The target is an antitoxin SocA-like Panacea domain-containing protein from Ligilactobacillus salivarius.

Target sequence: MMEKFELQSPMAVANFIIGVAKKEDKPVTNLKLQKVLFFLQGYCLSEYDTPLINGNFSKWRYGPVEEEVYGDFKYYGPAPIENKSIYFNKEKIEFYSEEVNLPNEFKKILQEVISKMLDVETWELVNLTHYHSSWKDYKEQVLAQIVIHYTNEEIAACFNDCRLKLGV

Starting nanobody, numbered sequentially along the chain: QVQLVESGGGLVRPGGSLRLSCAASGSTSSIDDMGWYRQAPGKQRELVARISSSGSTFYADSVKGRFTISRDNAKNAVYLQMNSLKPEDTAVYYCNAGLKGDIGYHYWGQGTQVTVSS

The two are predicted to dock like this:
Amino acid sequence: MMEKFELQSPMAVANFIIGVAKKEDKPVTNLKLQKVLFFLQGYCLSEYDTPLINGNFSKWRYGPVEEEVYGDFKYYGPAPIENKSIYFNKEKIEFYSEEVNLPNEFKKILQEVISKMLDVETWELVNLTHYHSSWKDYKEQVLAQIVIHYTNEEIAACFNDCRLKLGV
Amino acid sequence: QVQLVESGGGLVRPGGSLRLSCAASGSTSSIDDMGWYRQAPGKQRELVARISSSGSTFYADSVKGRFTISRDNAKNAVYLQMNSLKPEDTAVYYCNAGLKGDIGYHYWGQGTQVTVSS
Repeated sequence: MMEKFELQSPMAVANFIIGVAKKEDKPVTNLKLQKVLFFLQGYCLSEYDTPLINGNFSKWRYGPVEEEVYGDFKYYGPAPIENKSIYFNKEKIEFYSEEVNLPNEFKKILQEVISKMLDVETWELVNLTHYHSSWKDYKEQVLAQIVIHYTNEEIAACFNDCRLKLGV
Repeated sequence: QVQLVESGGGLVRPGGSLRLSCAASGSTSSIDDMGWYRQAPGKQRELVARISSSGSTFYADSVKGRFTISRDNAKNAVYLQMNSLKPEDTAVYYCNAGLKGDIGYHYWGQGTQVTVSS
């Protein structure tokens, strides 16, 4: 029986997804990464009644965005992300990356879920979020660039309504 | 709508230099980041360099120290100074522009050919 897991930084989870994408040769853009982050949060909320990611998802023109992760990978533009986000620690004079701190069995579960989500076409992931009331009901405000975040209830509901199409 | 036009490509010997230019026109007030990408025959398009509206720059590892991206916000233009060119830099070079608050990044130029050959 798995213990309750701790919240992970958005960047740690993003780096984990990028690692799965590289291992499986399933290139991921920043746009696709955002959708996979969002649906992975929904998976954890639905299956474990517990968020995975210690961050917020904003309602943007192309669906949910975690703004810290967006910022760290925006320099790829529309190109696939090639490397994890790496920081420099001036005190230790070394590079580091944020990594998830999760039990190995739970990582295996998440890897399988991520792998399924990576098989869904990017624009299908965008459409799944656009057709759900959690985004659709706010469309005019989103297009007016009013800042609106998803609630955990909205994230879980969107995931549950889309899980058959996600293959999870 | 935004239109991007590249110029400055050509044929150059190894070790040579070229300067690429990209001019934006149309609804340019919404432009955020701009950058250069390249595609060699049979390969996927890859990032070369990108620059934010505030001047922060990013470079692919393969071009660091040899290429310099710069930007003129008043002219809505981005430039790529390419020094110490190698045969592996041979590709079509594309300009790209992103929009403020939009992850789409869908404005591309038509490309300019760079060929590095003896």

All structures and binding effects here are computed, not measured, and may be mistaken.

Is F58G an upgrade? No, it is predicted to be more of a sidegrade. The binder's F58, in CDR2, rests against target Y75, and glycine leaves only a faint contact there. Binder Y37 also loses target A79, while binder H106 gains target W123. The ring seems dispensable in this setting, and the starting design remains the parent sequence.

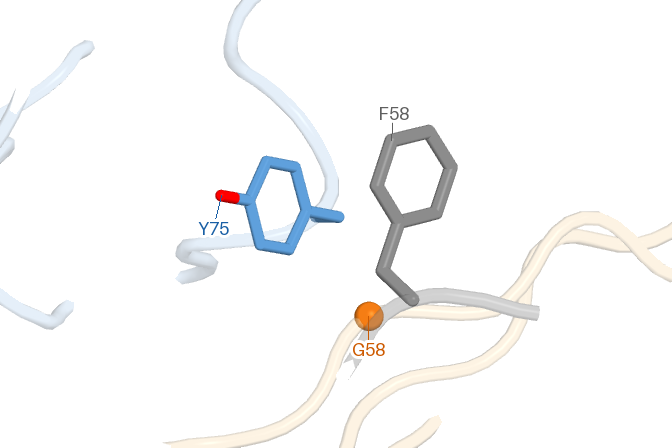
F58G beside target Y75, with the old side chain in gray, the new one in orange and target residues in blue. Only one of the repeated predictions is pictured each time, with dashes for its possible hydrogen bonds; only those that persist from model to model count as bonds in the text.

Is the G101R mutant an improvement over the parent sequence? Yes, a predicted improvement. Glycine at this CDR3 position only grazes target W60, whereas arginine lies against it. Binder H106 also picks up target W123, though binder L47 loses target Y76. Arginine's long chain and flat, charged tip suit a tryptophan ring, which may explain the gain. G101R joins the parent sequence.

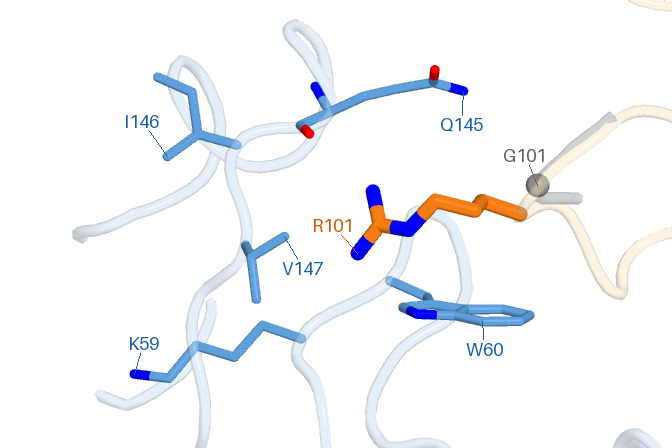
G101R with target K59, W60, Q145, I146 and V147.

Does D33E make this binder stickier to the target? No, it is modelled as about equally sticky. In the current parent sequence, D33 of CDR1 is only just in contact with target K74. The longer glutamate reaches that lysine and forms a salt bridge. Pairing two flexible side chains may cost about as much as it earns, and D33 stays.

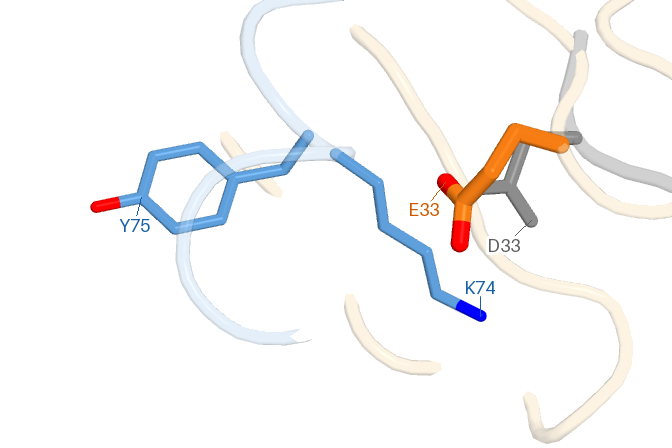
D33E near target K74 and Y75.

Does the G104R mutant gain or lose affinity for the target? It loses a great deal of predicted affinity. G104 in CDR3 skims target Y62, and arginine presses against that ring. Some contacts appear elsewhere, but the backbone hydrogen bond from binder K100 to target Q145 disappears, as does binder H106's contact with target W123. The loop may need glycine's small size or backbone freedom, so G104 is kept.

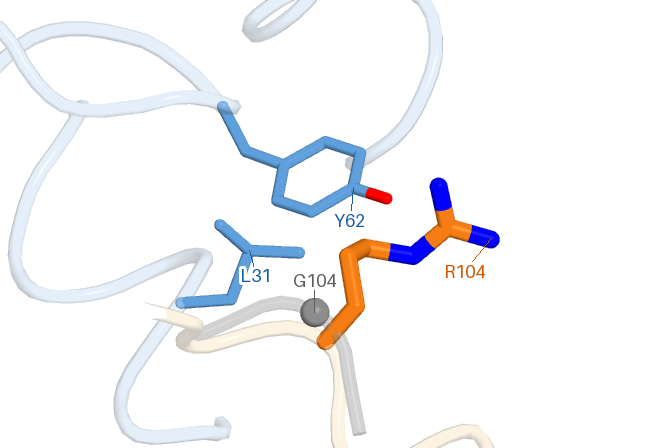
G104R with target L31 and Y62.

Is G104T an upgrade? No, it is computed to be a steep downgrade. Threonine reaches target Y62 and W123, where glycine only brushed Y62. However, binder H106 loses its hydrogen bond and packing with Y62, and the bond from binder K100 to target Q145 breaks again. Even a modest, uncharged side chain seems to disturb the loop.

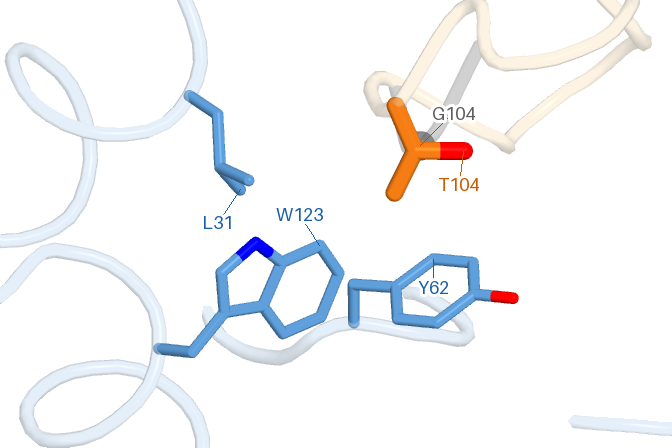
G104T among target L31, Y62 and W123.

Is the R50K mutant an improvement for binding the target? No, it is predicted to be a big step backward. R50 in CDR2 lies against target Y75 and G77. With lysine, no reliable bound arrangement emerges, so there are no new contacts to compare. Keeping the positive charge is apparently not enough, and R50 stays.

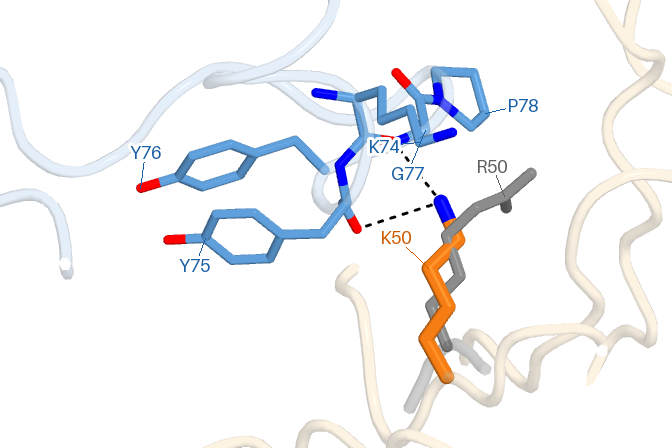
R50K beside the target stretch from K74 to P78.

Does D102H make this binder stickier? No, it is expected to be far less sticky. D102 in CDR3 sits against target Y62, near the positive R61. Histidine replaces a small acid with a larger, mostly neutral ring. Either size or charge could matter, but the mutant's placement is too uncertain to tell, and it is set aside.

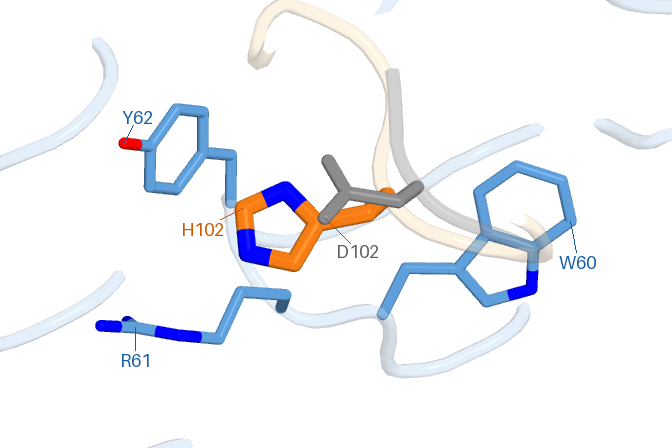
D102H with target W60, R61 and Y62.

Does the I103P mutant gain or lose affinity? Its predicted affinity falls sharply. I103 in CDR3 nestles among target N30, L31, W60 and Y70, a largely hydrophobic site well suited to isoleucine. Proline is shorter and constrains the backbone, so it may both underfill the site and bend the loop. No trustworthy complex is found to check this, and I103 stays.

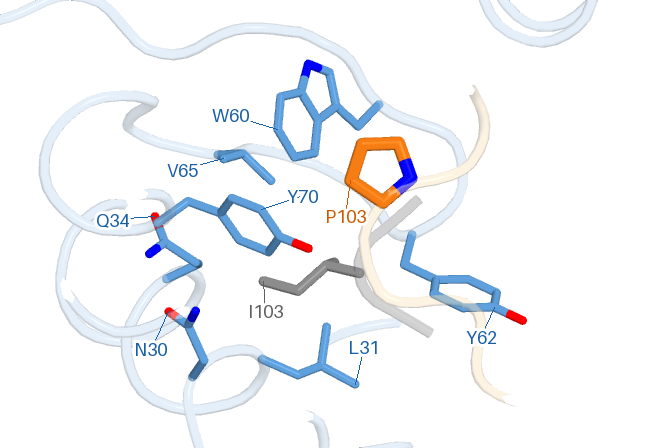
I103P amid target N30, L31, Q34, W60, Y62, V65 and Y70.

Is R50T an upgrade? Yes, a large predicted upgrade. Arginine leaned on target Y75 and G77, whereas threonine makes a hydrogen bond to the Y75 backbone. Binder L47 gains target Y76 and A79, and binder F58 also reaches Y76. Binder K100's bond to target Q145 and binder D102's packing with target Y62 are lost. A short polar side chain may let this face settle closer than arginine or lysine allows. R50T joins G101R in the parent sequence.

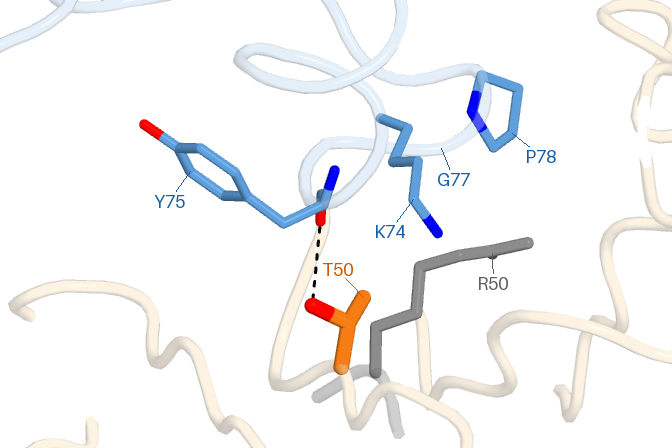
R50T with target K74, Y75, G77 and P78.

Is the G104E mutant an improvement over the new parent sequence? No, it is modelled as a major step backward. Glutamate lies against target Y62 and W123, where glycine hardly made contact, and no losses elsewhere account for the drop. With positive, neutral and negative replacements all faring badly, the likeliest reading is that the loop needs glycine itself.

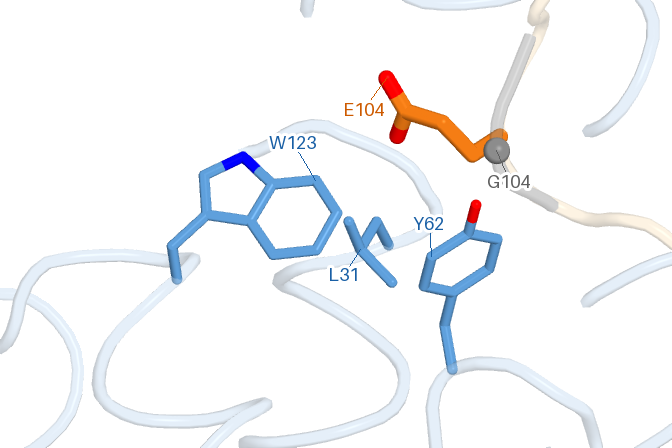
G104E near target L31, Y62 and W123.

Does R101H make this binder stickier? No, it is predicted to be about equally sticky. Histidine lies against target W60, as arginine does. Binder D102 gains a salt bridge to target R61 and contact with target Y62, while binder I103 lets go of Y62. Covering W60 may matter more than carrying a full positive charge. The parent sequence keeps R101.

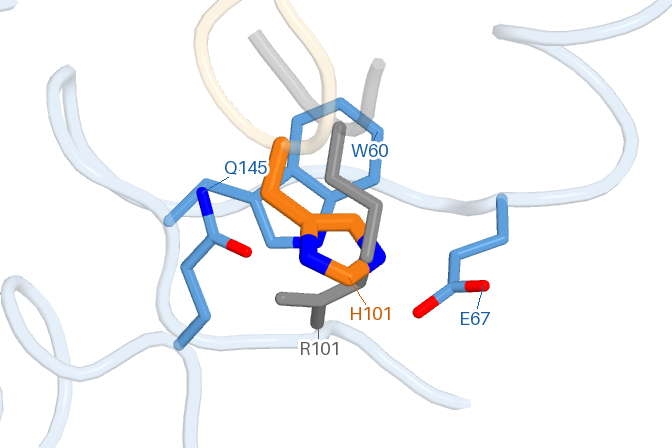
R101H with target W60, E67 and Q145.

Does the F58L mutant gain or lose affinity? It loses predicted affinity. Since R50T, binder F58 spans target Y75 and Y76, but leucine reaches only Y75. That second tyrosine contact may be why F58 matters now, although glycine was tolerated in the starting design. The phenylalanine stays.

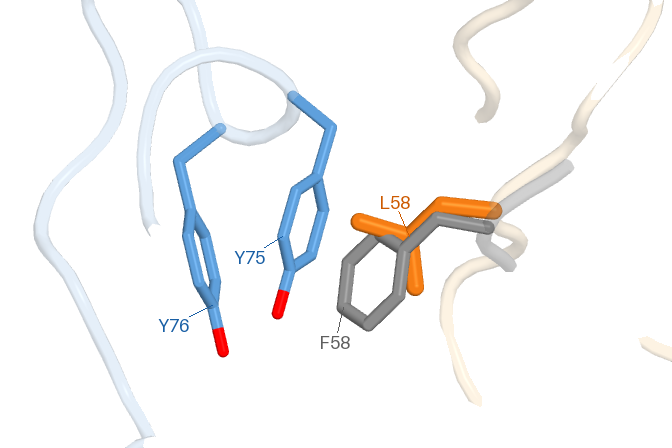
F58L against target Y75 and Y76.

Is D102W an upgrade? No, a severe predicted downgrade. In this parent sequence, binder D102 makes only glancing contact with target W60, R61, Y62 and Y70. Tryptophan yields no dependable picture of the complex. Like histidine, it adds a ring and removes the charge, which suggests that a small acid fits here even when its contacts are light.

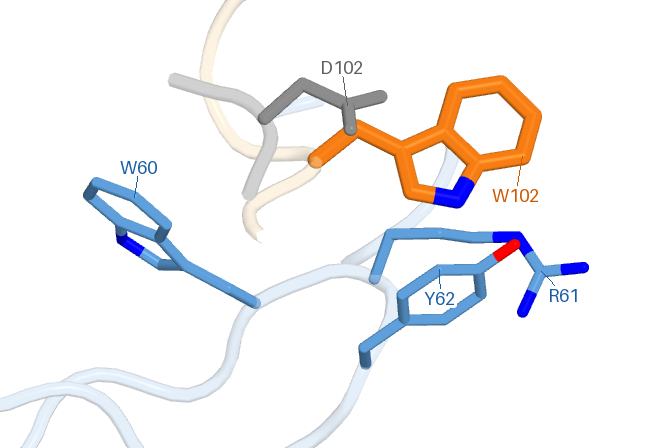
D102W beside target W60, R61 and Y62.

Is the F58T mutant an improvement for binding the target? No, it is computed to be a long step backward. Threonine keeps target Y75 but misses Y76. Binder L47 loses target Y76 and A79, and binder T50 loses its bond to the Y75 backbone. New contacts from CDR3 apparently cannot compensate for loosening this patch, and the mutation is dropped.

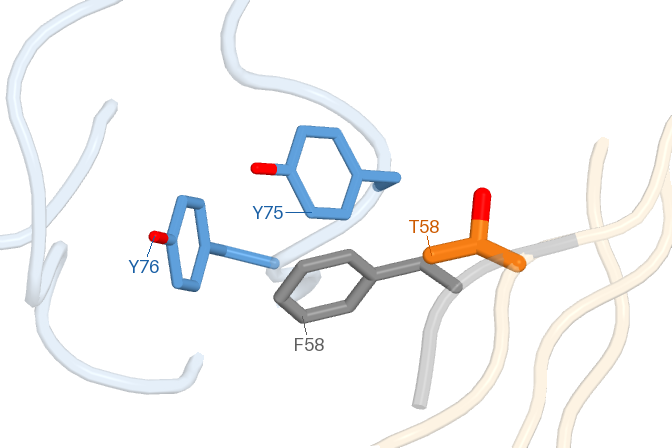
F58T with target Y75 and Y76.

Does F58P make this binder stickier? No, it is predicted to be much less sticky. Proline also holds only Y75 of the target's tyrosine pair. Binder Y37 loses its hydrogen bond to the Y76 backbone and binder L47 loses target Y76 and A79, although binder I103 gains target V65. Proline may distort the strand as well as removing the aromatic surface, so F58 remains.

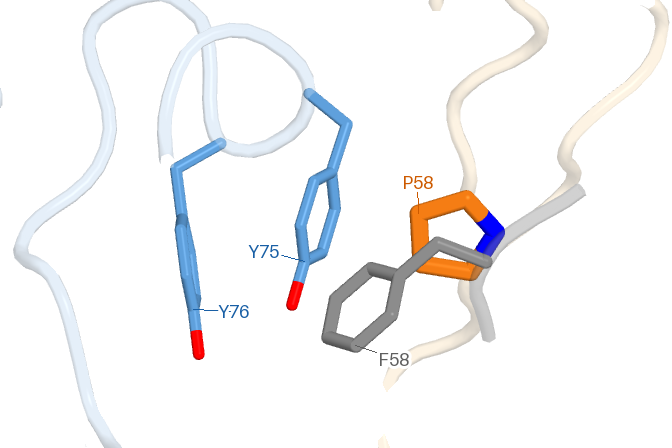
F58P next to target Y75 and Y76.

Does the F58N mutant gain or lose affinity? It loses heavily in predicted affinity. Asparagine retains target Y75 and gives up Y76. In CDR3, K100 regains its bond to target Q145, and D102 replaces I103 against target Y62. Every replacement for F58 in the T50 background misses Y76, which suggests that the ring's reach is what counts. F58 is kept.

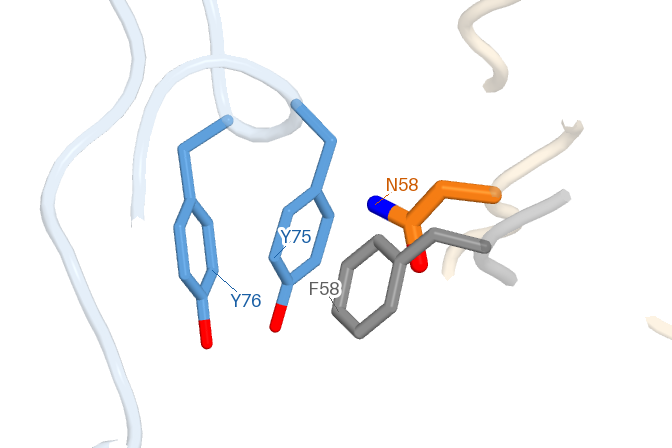
F58N near target Y75 and Y76.

Is H106M an upgrade? No, it is modelled as a sidegrade. H106 in CDR3 both touches and hydrogen bonds to target Y62, and methionine keeps only the packing. Binder K100 and R101 gain contacts with target Q145, while binder D102 takes over from I103 at Y62. The histidine's hydrogen bond seems replaceable, but the parent sequence is unchanged.

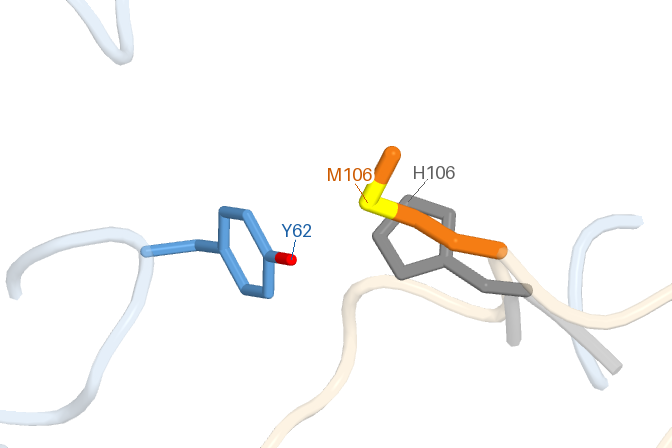
H106M beside target Y62.

Is the H106Y mutant an improvement over the parent sequence? Yes, a predicted improvement. Tyrosine leaves histidine's partner, target Y62, to lie against target G77 and P78 and hydrogen bond to the G77 backbone. It takes over that surface from binder Y105. Binder D102 gains a salt bridge to target R61 and contact with Y62, while binder I103 trades Y62 for target Q34. An aromatic ring that covers a proline and also bonds to nearby backbone plausibly explains the gain. H106Y is carried forward.

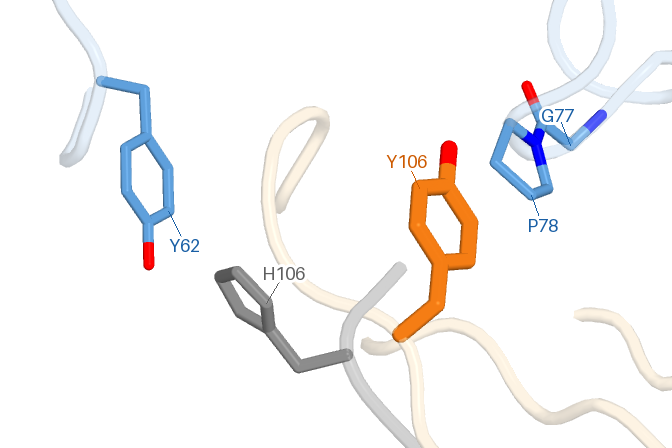
H106Y with target Y62, G77 and P78.

The best design overall is R50T+G101R+H106Y, predicted to bind far better than the starting nanobody, with a confidently modelled interface.

Final sequence: QVQLVESGGGLVRPGGSLRLSCAASGSTSSIDDMGWYRQAPGKQRELVATISSSGSTFYADSVKGRFTISRDNAKNAVYLQMNSLKPEDTAVYYCNAGLKRDIGYYYWGQGTQVTVSS

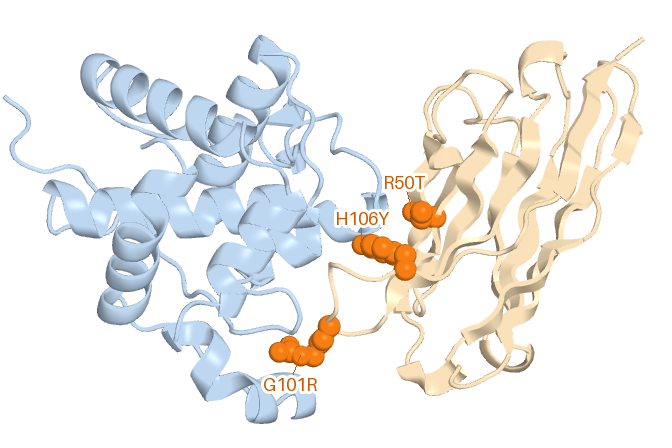
The final complex, with the target in pale blue, the binder in pale orange and the mutated side chains as orange spheres.

The predictions favor a binder that grips two regions of this target. Along the target stretch from K74 to A79, they favor backbone hydrogen bonds and aromatic packing. Binder T50, Y37 and Y106 bond to the backbones of target Y75, Y76 and G77, respectively. Binder F58 spans the two tyrosines, L47 covers target Y76 and A79, and Y37, Y106 and W108 gather around target P78. The binder's acidic D32 and D33 pair with target K74, with no clear benefit from lengthening D33.

In the other region, they favor a CDR3 with arginine or histidine at 101 against target W60, where arginine also pairs with target E67 in the final design. The loop does best with a small acid at 102 beside target R61, isoleucine at 103 among target N30, L31, Q34 and Y70, and glycine at 104, while binder Y105 rests on target Y62.

The changes to avoid, by these predictions, are long basic side chains at binder position 50, rings at 102, proline at 103, added side chains at 104, and removal of the aromatic ring at 58 once T50 is in place.